A phenylalanine on a target loop is the landmark of this binding site, which also takes in nearby helices and a largely aromatic strand. The target is a GCN5-like N-acetyltransferase from an unclassified Actinoplanes, and the binder is a nanobody. All structures and binding outcomes here are computed, and none is measured.

Target sequence: MTSSEFDSVVDTAFADYLTARVAGGVIRQEDAAADIQQQRKQYLPDGVATEHMLLYIGEADGERIGWIWLALPGGANHPDTAWVYFVVVDDAHRGKGYGRGLMLAAERELVQRGVRRLGLNVFGANETAIRLYERLGYQVVTQQMTKPLIG

Starting binder sequence: QVQLQESGGGLVQPGGSLRLSCAASGFTIEDYLMGWFRQAPGKEREFVAASDQPRGRTNYADSVKGRFTISTDNAKNTVYLQMNSLNSGDTAVYYCAAISPSYAGPPFRYGGVYWGQGTQVTVSS

The predicted pose of the binder on its target:
């Protein structure tokens, strides 16, 4: 991943996050630029070269199809699990099995590095992603569930 | 599948009022941070108002405080934006958003934003 590619994909990953932080009252709209800077510094202090972070562009037939951000184990006191921090298939390429391909490629890379576990978070409403992860062998560790009651 | 459909936009005179609606399907609005954003021509999309039912609070941009009120009808799975005392600066496309309740955590735990198609509000004399 080049520095130009890095800036582009990271901006996309943080844009929705900043939208959420403003809406949730964590920051004000006018402070968003400073907040991006702080978050980049915290999680990617050396950009694409950040040692414990793997940022890969997915390609098919020479075209970018998406990208994935992995954190290697070592971010906690008992670090044996890598994490998917961000994964996306670009809109134009959805529905073609590329999500599965990205995840399998990431898993192979981590296995080659001796990593034994890979974790992720997924929203309960994201049924498509949940089905994909289930088919790939991911198992639920925790769930939050709600039910409307007639009242 | 998650869907958001806005309605209630239109042409209004300065000082007038409109109520926007956002009907949601594919999820329960009680579990999400529901927000309104707007985008005027040539400008970036900006925050307007949000209802954080999981945390029991609301949030407003300074430019709309006291004039706009966000509310919800959970039985109808619908979010509203009551807009009063409208002025020309309120002219924009207004978007409804469903935002991950994990917004306070680090970016890698964040689940994204679902956007509606938008509804035009025009304030003209």
């Amino acid at each position: 991943m080049t520095s130009s590619e890095f800036d582009s994909v990271v901006d996309t990953a943080f844009a929705d996050y900043l939208t959420a932080r403003v809406a949730g009252g964590v920051i004000r709209q006018e402070d968003a630029a400073a907040d991006i800077q702080q978050q980049r510094k915290q999680y990617l202090p050396d950009g694409v070269a950040t040692e414990h972070m793997l940022l890969y562009i997915g390609e098919a037939d020479g075209e970018r199809i998406g990208w994935i951000w992995l954190a290697l184990p070592g971010g906690a006191n008992h670090p044996d699990t890598a994490w998917v921090y961000f994964v996306v298939v670009d809109d134009a390429h959805r529905g073609k099995g590329y999500g599965r391909g990205l995840m399998l490629a990431a898993e192979r890379e981590l296995v080659q590095r001796g990593v034994r576990r890979l974790g992720l978070n997924v929203f309960g409403a994201n049924e498509t992603a949940i089905r994909l992860y289930e088919r790939l062998g991911y198992q639920v560790v925790t769930q939050q569930m709600t039910k409307p009651l007639i009242g | 599948q998650v869907q958001l459909q806005e309605s209630g936009g239109g042409l209004v005179q300065p000082g007038g009022s409109l109520r926007l609606s956002c009907a949601a399907s594919g999820f329960t609005i009680e579990d999400y941070l529901m927000g309104w954003f707007r985008q005027a021509p040539g400008k970036e999309r900006e925050f307007v108002a949000a209802s954080d039912q999981p945390r029991g609070r609301t949030n407003y941009a300074d430019s709309v405080k006291g004039r706009f009120t966000i509310s919800t009808d959970n039985a109808k799975n619908t979010v509203y934006l009551q807009m009063n005392s409208l002025n020309s600066g309120d002219t924009a496309v207004y978007y409804c958003a469903a935002i991950s309740p994990s917004y306070a955590g680090p970016p890698f735990r964040y689940g994204g934003v679902y956007w509606g198609q938008g509804t035009q509000v025009t304030v003209s004399s």

Numbering runs sequentially along each chain, not by an antibody scheme. Initially, binder Tyr32, Ser100 and Pro101 meet that phenylalanine, Phe123. The binder's framework and third binding loop, CDR3, cover the target helix around Asp16 to Ala23.

## Trial 1

What do p.Arg109Tyr and p.Tyr110Gln in CDR3 do to the starting design?

They give a better predicted binder, which becomes the current lead. Tyr109 rests against target Asn121 and Val122, where arginine only grazes Asn121. Position 110 leaves the target's Asp16 helix, and the glutamine hydrogen-bonds to target Tyr133 while pairing backbones with Asn121 and Phe123. This new anchorage plausibly helps, though neither swap is isolated.

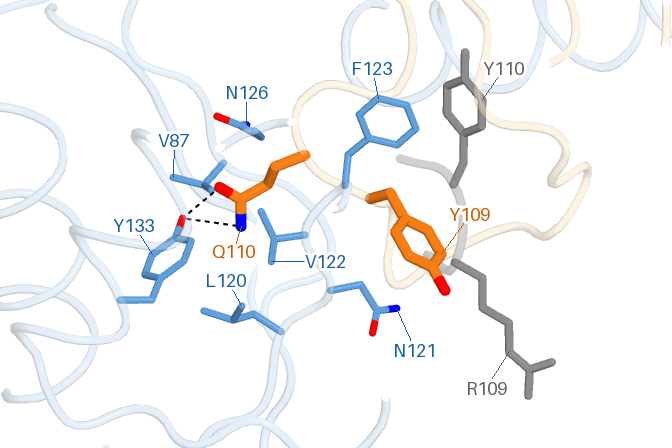
Swaps p.Tyr110Gln and p.Arg109Tyr (old side chains gray, new orange) near target Asn121, Phe123 and Tyr133 (blue), with the old binder overlaid on the new pose. These views use one predicted model apiece and draw its polar contacts as dashes; the discussion ignores those that don't recur across predictions.

## Trial 2

How does CDR3 take p.Ser102Asp, p.Ala104Leu and p.Phe108Thr?

The set is predicted to destabilize the complex and is dropped. Asp102 skims target Gln144, and Leu104 gains target Ala20. Phe108 contacts target Ala13, Phe14, Tyr17 and Phe86 and pairs backbones with Tyr85, whereas the smaller threonine just leans on Tyr85. That loss may outweigh the gains.

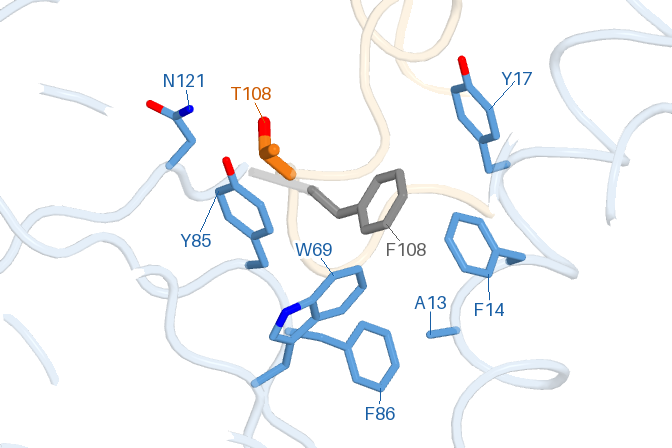
Swap p.Phe108Thr among target Phe14, Tyr17, Tyr85 and Phe86.

## Trial 3

What follows from p.Ser100His, p.Ser102Asp and p.Pro106Phe in CDR3?

Together they are predicted to stabilize the complex, and all join the current lead. His100 keeps serine's contact with target Phe123, Asp102 touches little, and Phe106 gives up proline's packing against target Tyr43, Trp69 and Tyr85. The benefit may be indirect, as binder Tyr103 now reaches target Asp16 and Tyr17.

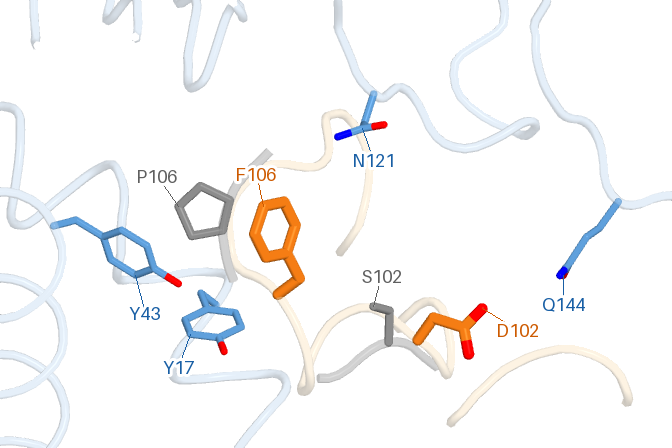
Swaps p.Pro106Phe and p.Ser102Asp near target Tyr17, Tyr43, Asn121 and Gln144, with the old binder overlaid on the new pose.

## Trial 4

How do the CDR3 swaps p.Ile99Phe, p.Tyr103Lys and p.Val113Ile fare?

This is a much poorer predicted binder than the current lead. Phe99 spreads from target Ala20 to Thr19 and Ala23, and Ile113 stays on target Asp16. Lys103, lacking a ring, loses target Tyr17, while binder Ala104 loses its backbone hydrogen bonds to target Tyr17 and Arg21. The loop probably sits less snugly on the helix.

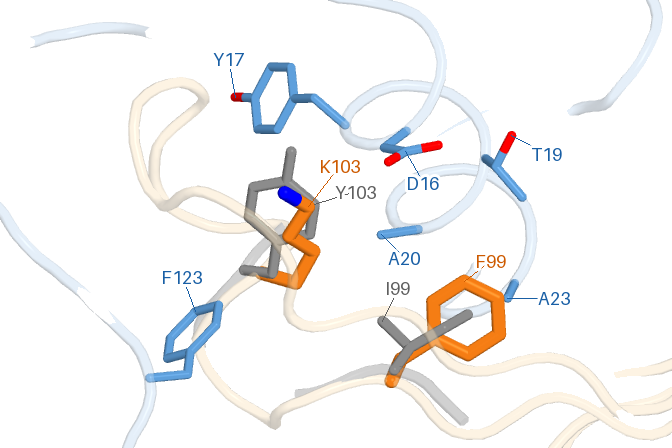
Swaps p.Tyr103Lys and p.Ile99Phe beside target Asp16, Tyr17, Ala20 and Ala23.

## Trial 5

What about p.Asn59Phe in CDR2 with p.Phe108Pro in CDR3?

The pair is predicted to destabilize the complex strongly. Phe59 trades a hydrogen bond to the target Val22 backbone for contact with Gly24 and Gly25. Pro108 meets target Phe86 in place of Tyr43, Trp69 and Tyr85, and the backbone bond to Asn121 disappears. Either lost bond could matter.

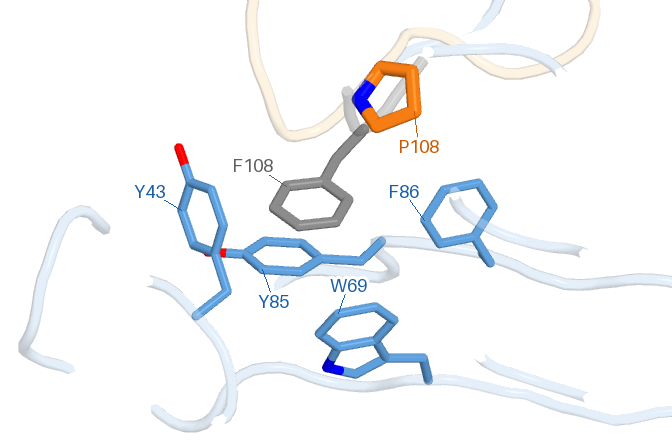
Swap p.Phe108Pro with target Tyr43, Trp69, Tyr85 and Phe86.

## Trial 6

Where do p.Asp31Ser in CDR1 and p.Phe108Tyr and p.Gly111Trp in CDR3 leave the design?

It becomes a far poorer predicted binder. Ser31 loses the hydrogen bond to target Thr146, Tyr108 moves from the target's Tyr85 cluster to Trp83 and Asn121, and Trp111 presses on target Asn126 and Ala129. The pose shifts, perhaps to accommodate a large ring where glycine needs almost no room.

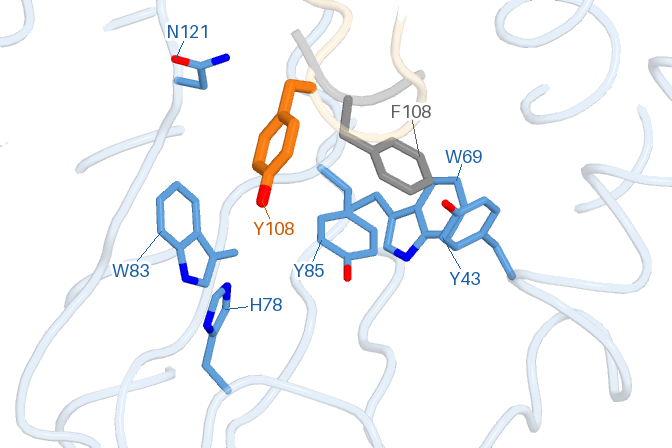
Swap p.Phe108Tyr amid target Tyr43, Trp83, Tyr85 and Asn121.

## Trial 7

What is the effect of p.Gly105Tyr, p.Phe108Thr and p.Val113Leu in CDR3?

A better predicted binder results and takes over as the current lead. Tyr105 reaches target Val26, which glycine does not, and the longer Leu113 adds target Thr19 to Asp16. Thr108 keeps target Tyr85 and gains Phe86, but loses Tyr43, Trp69 and the Asn121 bond. Threonine also features in trial 2, so the accompanying swaps may make the difference.

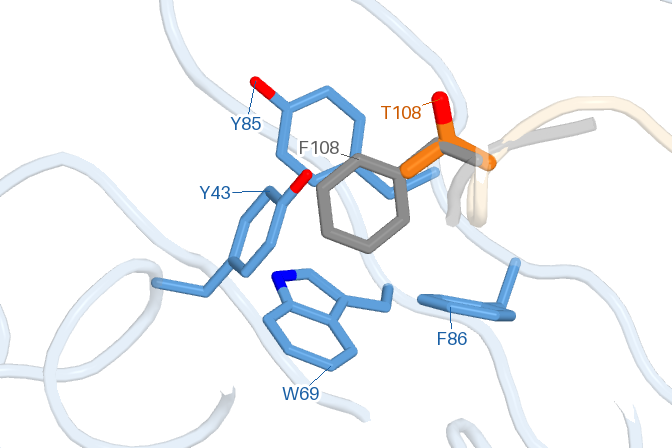
Swap p.Phe108Thr near target Tyr43, Trp69, Tyr85 and Phe86.

## Trial 8

What does p.Ala104Leu do alone in CDR3?

It is predicted to stabilize the complex and is kept. The backbone bonds to target Tyr17 and Arg21 persist, while packing changes from Ala20 and Arg21 to Ala20, Gly24 and Val26. Leucine seems to cover this small nonpolar patch more fully. Binder Tyr103 also gains a hydrogen bond to the target Tyr17 backbone.

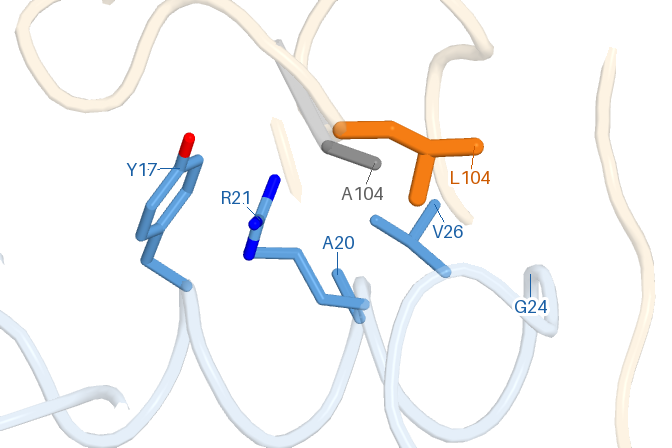
Swap p.Ala104Leu beside target Ala20, Arg21, Gly24 and Val26.

## Trial 9

How does the current lead respond to p.His100Ser, p.Thr108Phe and p.Tyr109Val in CDR3?

It turns into a much poorer predicted binder. Ser100 still meets target Phe123, Phe108 adds target Phe14, Tyr43 and Trp69, and Val109 adds target Val122. The contacts do not explain the decline, and touching more residues evidently guarantees nothing.

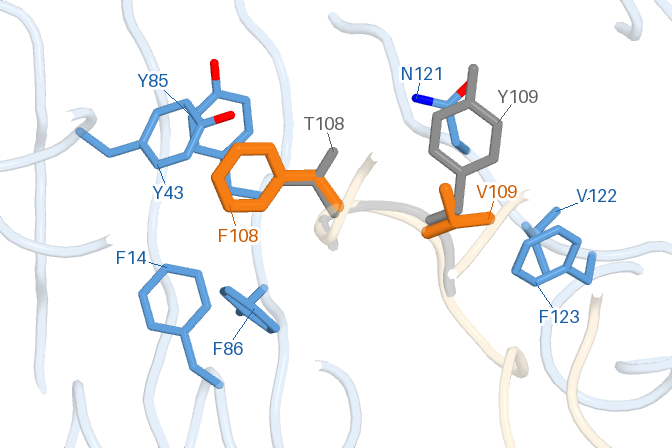
Swaps p.Thr108Phe and p.Tyr109Val with target Phe14, Tyr85, Asn121 and Phe123.

## Trial 10

Does p.His100Phe in CDR3 change the prediction?

Yes, it is predicted to destabilize the complex sharply. Both rings lie against target Phe123, and binder Asp62 even gains a salt bridge to target Arg28. Histidine's polar ring may suit the spot, but the contacts show no clear cause.

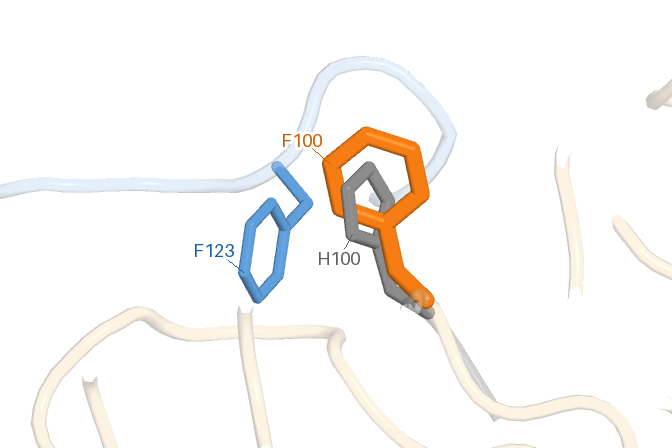
Swap p.His100Phe next to target Phe123.

## Trial 11

What comes of p.Pro54Ile in CDR2 with p.Leu104Ile and p.Thr108Leu in CDR3?

The outcome is a far poorer predicted binder. Position 54 makes no lasting contact either way. Ile104, branched nearer the backbone, exchanges packing on target Gly24 for Arg21, and Leu108 adds target Tyr43. Some cost may lie elsewhere, since binder Gln1 and Asp31 lose hydrogen bonds to target Glu127 and Thr146, respectively.

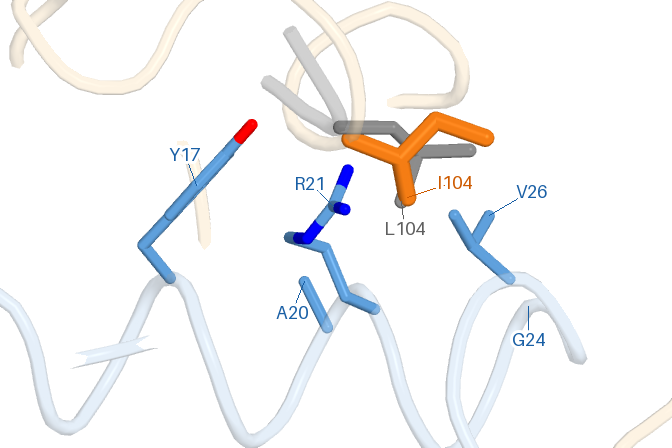
Swap p.Leu104Ile near target Ala20, Arg21, Gly24 and Val26.

## Trial 12

How do p.Tyr109Ile, p.Gly111Asp and p.Tyr114Gly in CDR3 turn out?

They are predicted to destabilize the complex severely, and no reliable pose emerges. In the current lead, Tyr109 covers target Asn121 and Phe123, while Gly111 and Tyr114 brush the same target loop. Removing two rings and adding a charge might disrupt that fit.

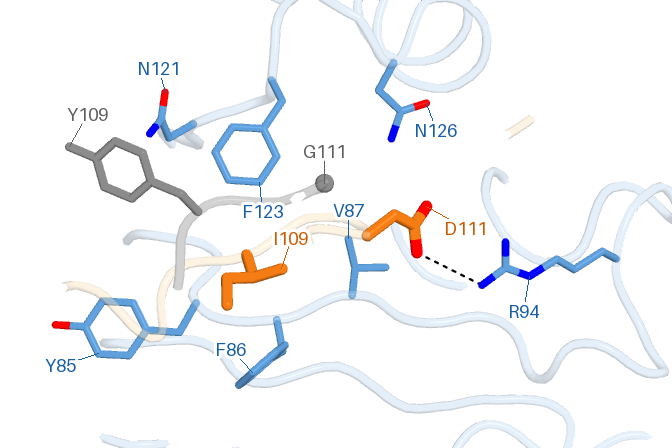
Swaps p.Tyr109Ile and p.Gly111Asp with target Asn121, Phe123 and Asn126.

## Trial 13

What happens with p.Pro107Met, p.Tyr109Leu and p.Gly111Thr in CDR3?

These make a much poorer predicted binder. Met107 adds target Trp69 to proline's partners, while Leu109 and Thr111 keep their predecessors' neighbours. However, binder Asp102 and Tyr103 both leave target Phe123, and Tyr103 loses its bond to target Tyr17. Replacing proline and glycine may reshape the loop.

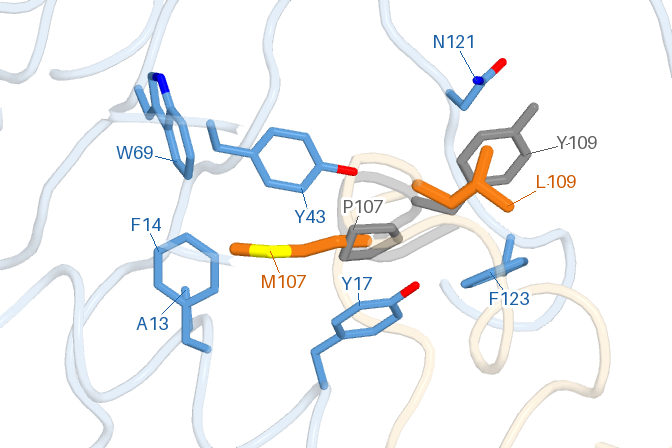
Swaps p.Pro107Met and p.Tyr109Leu among target Tyr17, Trp69, Asn121 and Phe123.

## Trial 14

How does p.His100Tyr in CDR3 compare with the current lead?

Tyrosine is predicted to destabilize the complex greatly. It retains contact with target Phe123 and adds a hydrogen bond to Gln144, so the contacts leave the result unexplained. In general, a new hydrogen bond need not repay the cost of displacing water.

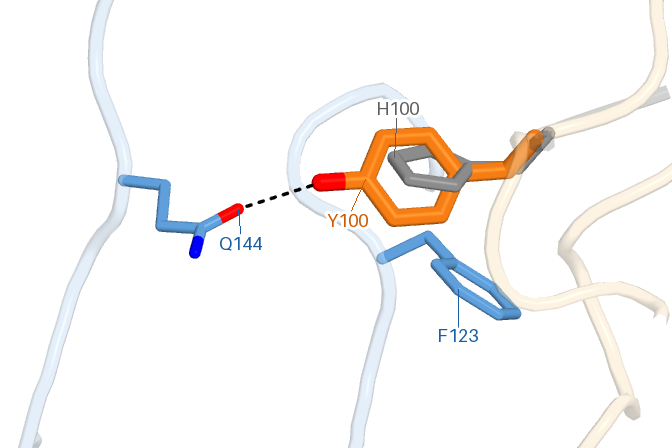
Swap p.His100Tyr beside target Phe123 and Gln144.

## Trial 15

What do p.Ala50Tyr in CDR2 and p.Ile99Thr and p.Tyr103Val in CDR3 bring?

They yield a far poorer predicted binder, whose placement is too uncertain to read. In the current lead, Ala50 meets target Ala23, Ile99 meets target Ala20, and Tyr103 bridges the target helix and Phe123. Crowding at the first position or lost nonpolar surface at the others could be responsible.

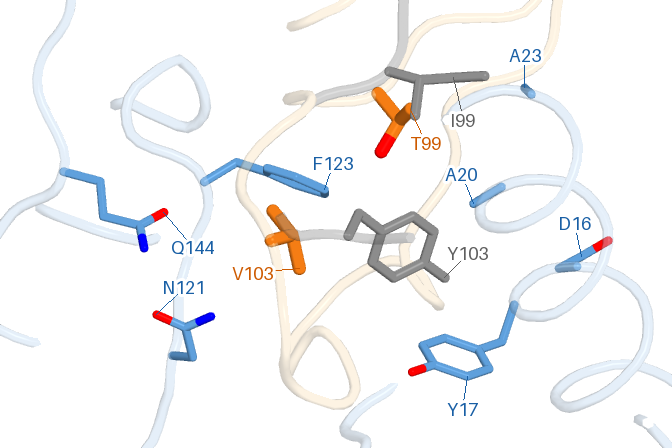
Swaps p.Tyr103Val and p.Ile99Thr with target Asp16, Tyr17, Ala20 and Phe123.

## Trial 16

What if p.Tyr105Gly, p.Gln110Tyr and p.Leu113Val restore three starting CDR3 residues?

The reversal is predicted to destabilize the complex substantially. Gly105 lets go of target Val26, while Val113 keeps leucine's partners. Tyr110 lies on target Val87 and Val88 without glutamine's hydrogen bonds to Asn121, Phe123 and Tyr133. Their loss is a likely contributor, consistent with trial 1.

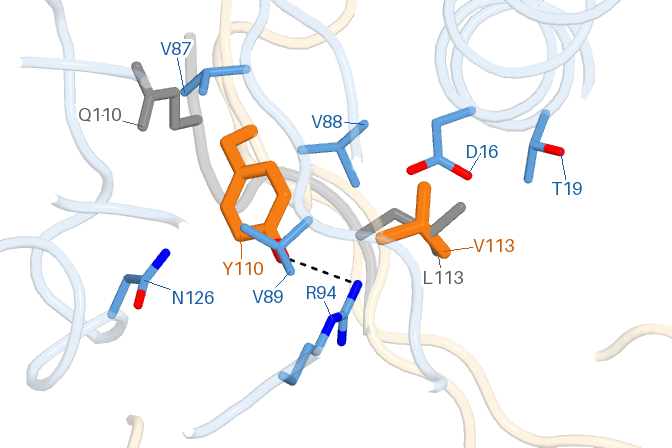
Swaps p.Gln110Tyr and p.Leu113Val near target Asp16, Thr19, Val87 and Val88.

## Trial 17

What does p.His100Trp do in CDR3?

It gives a poorer predicted binder and is not kept. The ring still meets target Phe123, but binder Asp31 loses its bond to target Thr146, and binder Leu113 slips off target Thr19. Tryptophan costs less than phenylalanine or tyrosine, so size alone cannot explain the preference for histidine.

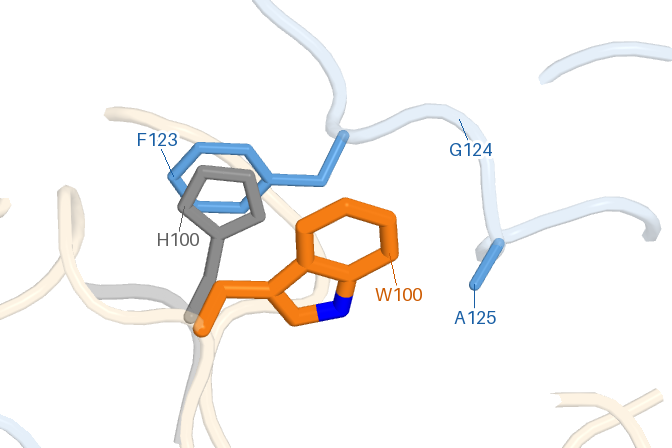
Swap p.His100Trp by target Phe123, Gly124 and Ala125.

## The resulting design

The design from trial 8 is the best overall, a far better predicted binder than the start, with a confidently modelled interface. It carries the swaps from trials 1, 3, 7 and 8, all in CDR3.

Final binder sequence: QVQLQESGGGLVQPGGSLRLSCAASGFTIEDYLMGWFRQAPGKEREFVAASDQPRGRTNYADSVKGRFTISTDNAKNTVYLQMNSLNSGDTAVYYCAAIHPDYLYFPTYQGGLYWGQGTQVTVSS

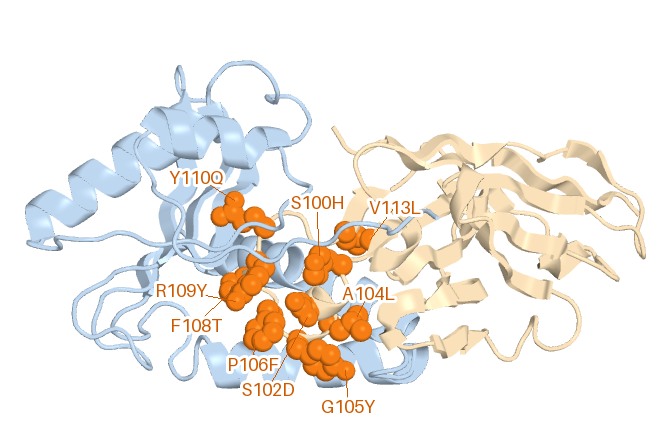
The whole final complex, with the target pale blue, the binder pale orange and side chains that differ from the start as orange spheres.

## What this target wants

At the target's Phe123 loop, the predictions favor binder His100, aromatic Tyr109 and hydrogen-bonding Gln110. Along the target helix, they favor a ring at binder position 103, leucine at 104 with its backbone bonds intact, and nonpolar contact from Ile99, Tyr105 and Leu113, supported by the framework. Binder Pro107 and a modest Thr108 suffice against the target's aromatic cluster. Only His100 and Leu104 are backed by single swaps, so the other preferences are less certain.

The predictions disfavor other rings at binder position 100, along with combinations that replace Gly111 or Tyr103 or give up the hydrogen bonds of Asp31 or Gln110. Extra contact alone is a poor guide to what they reward.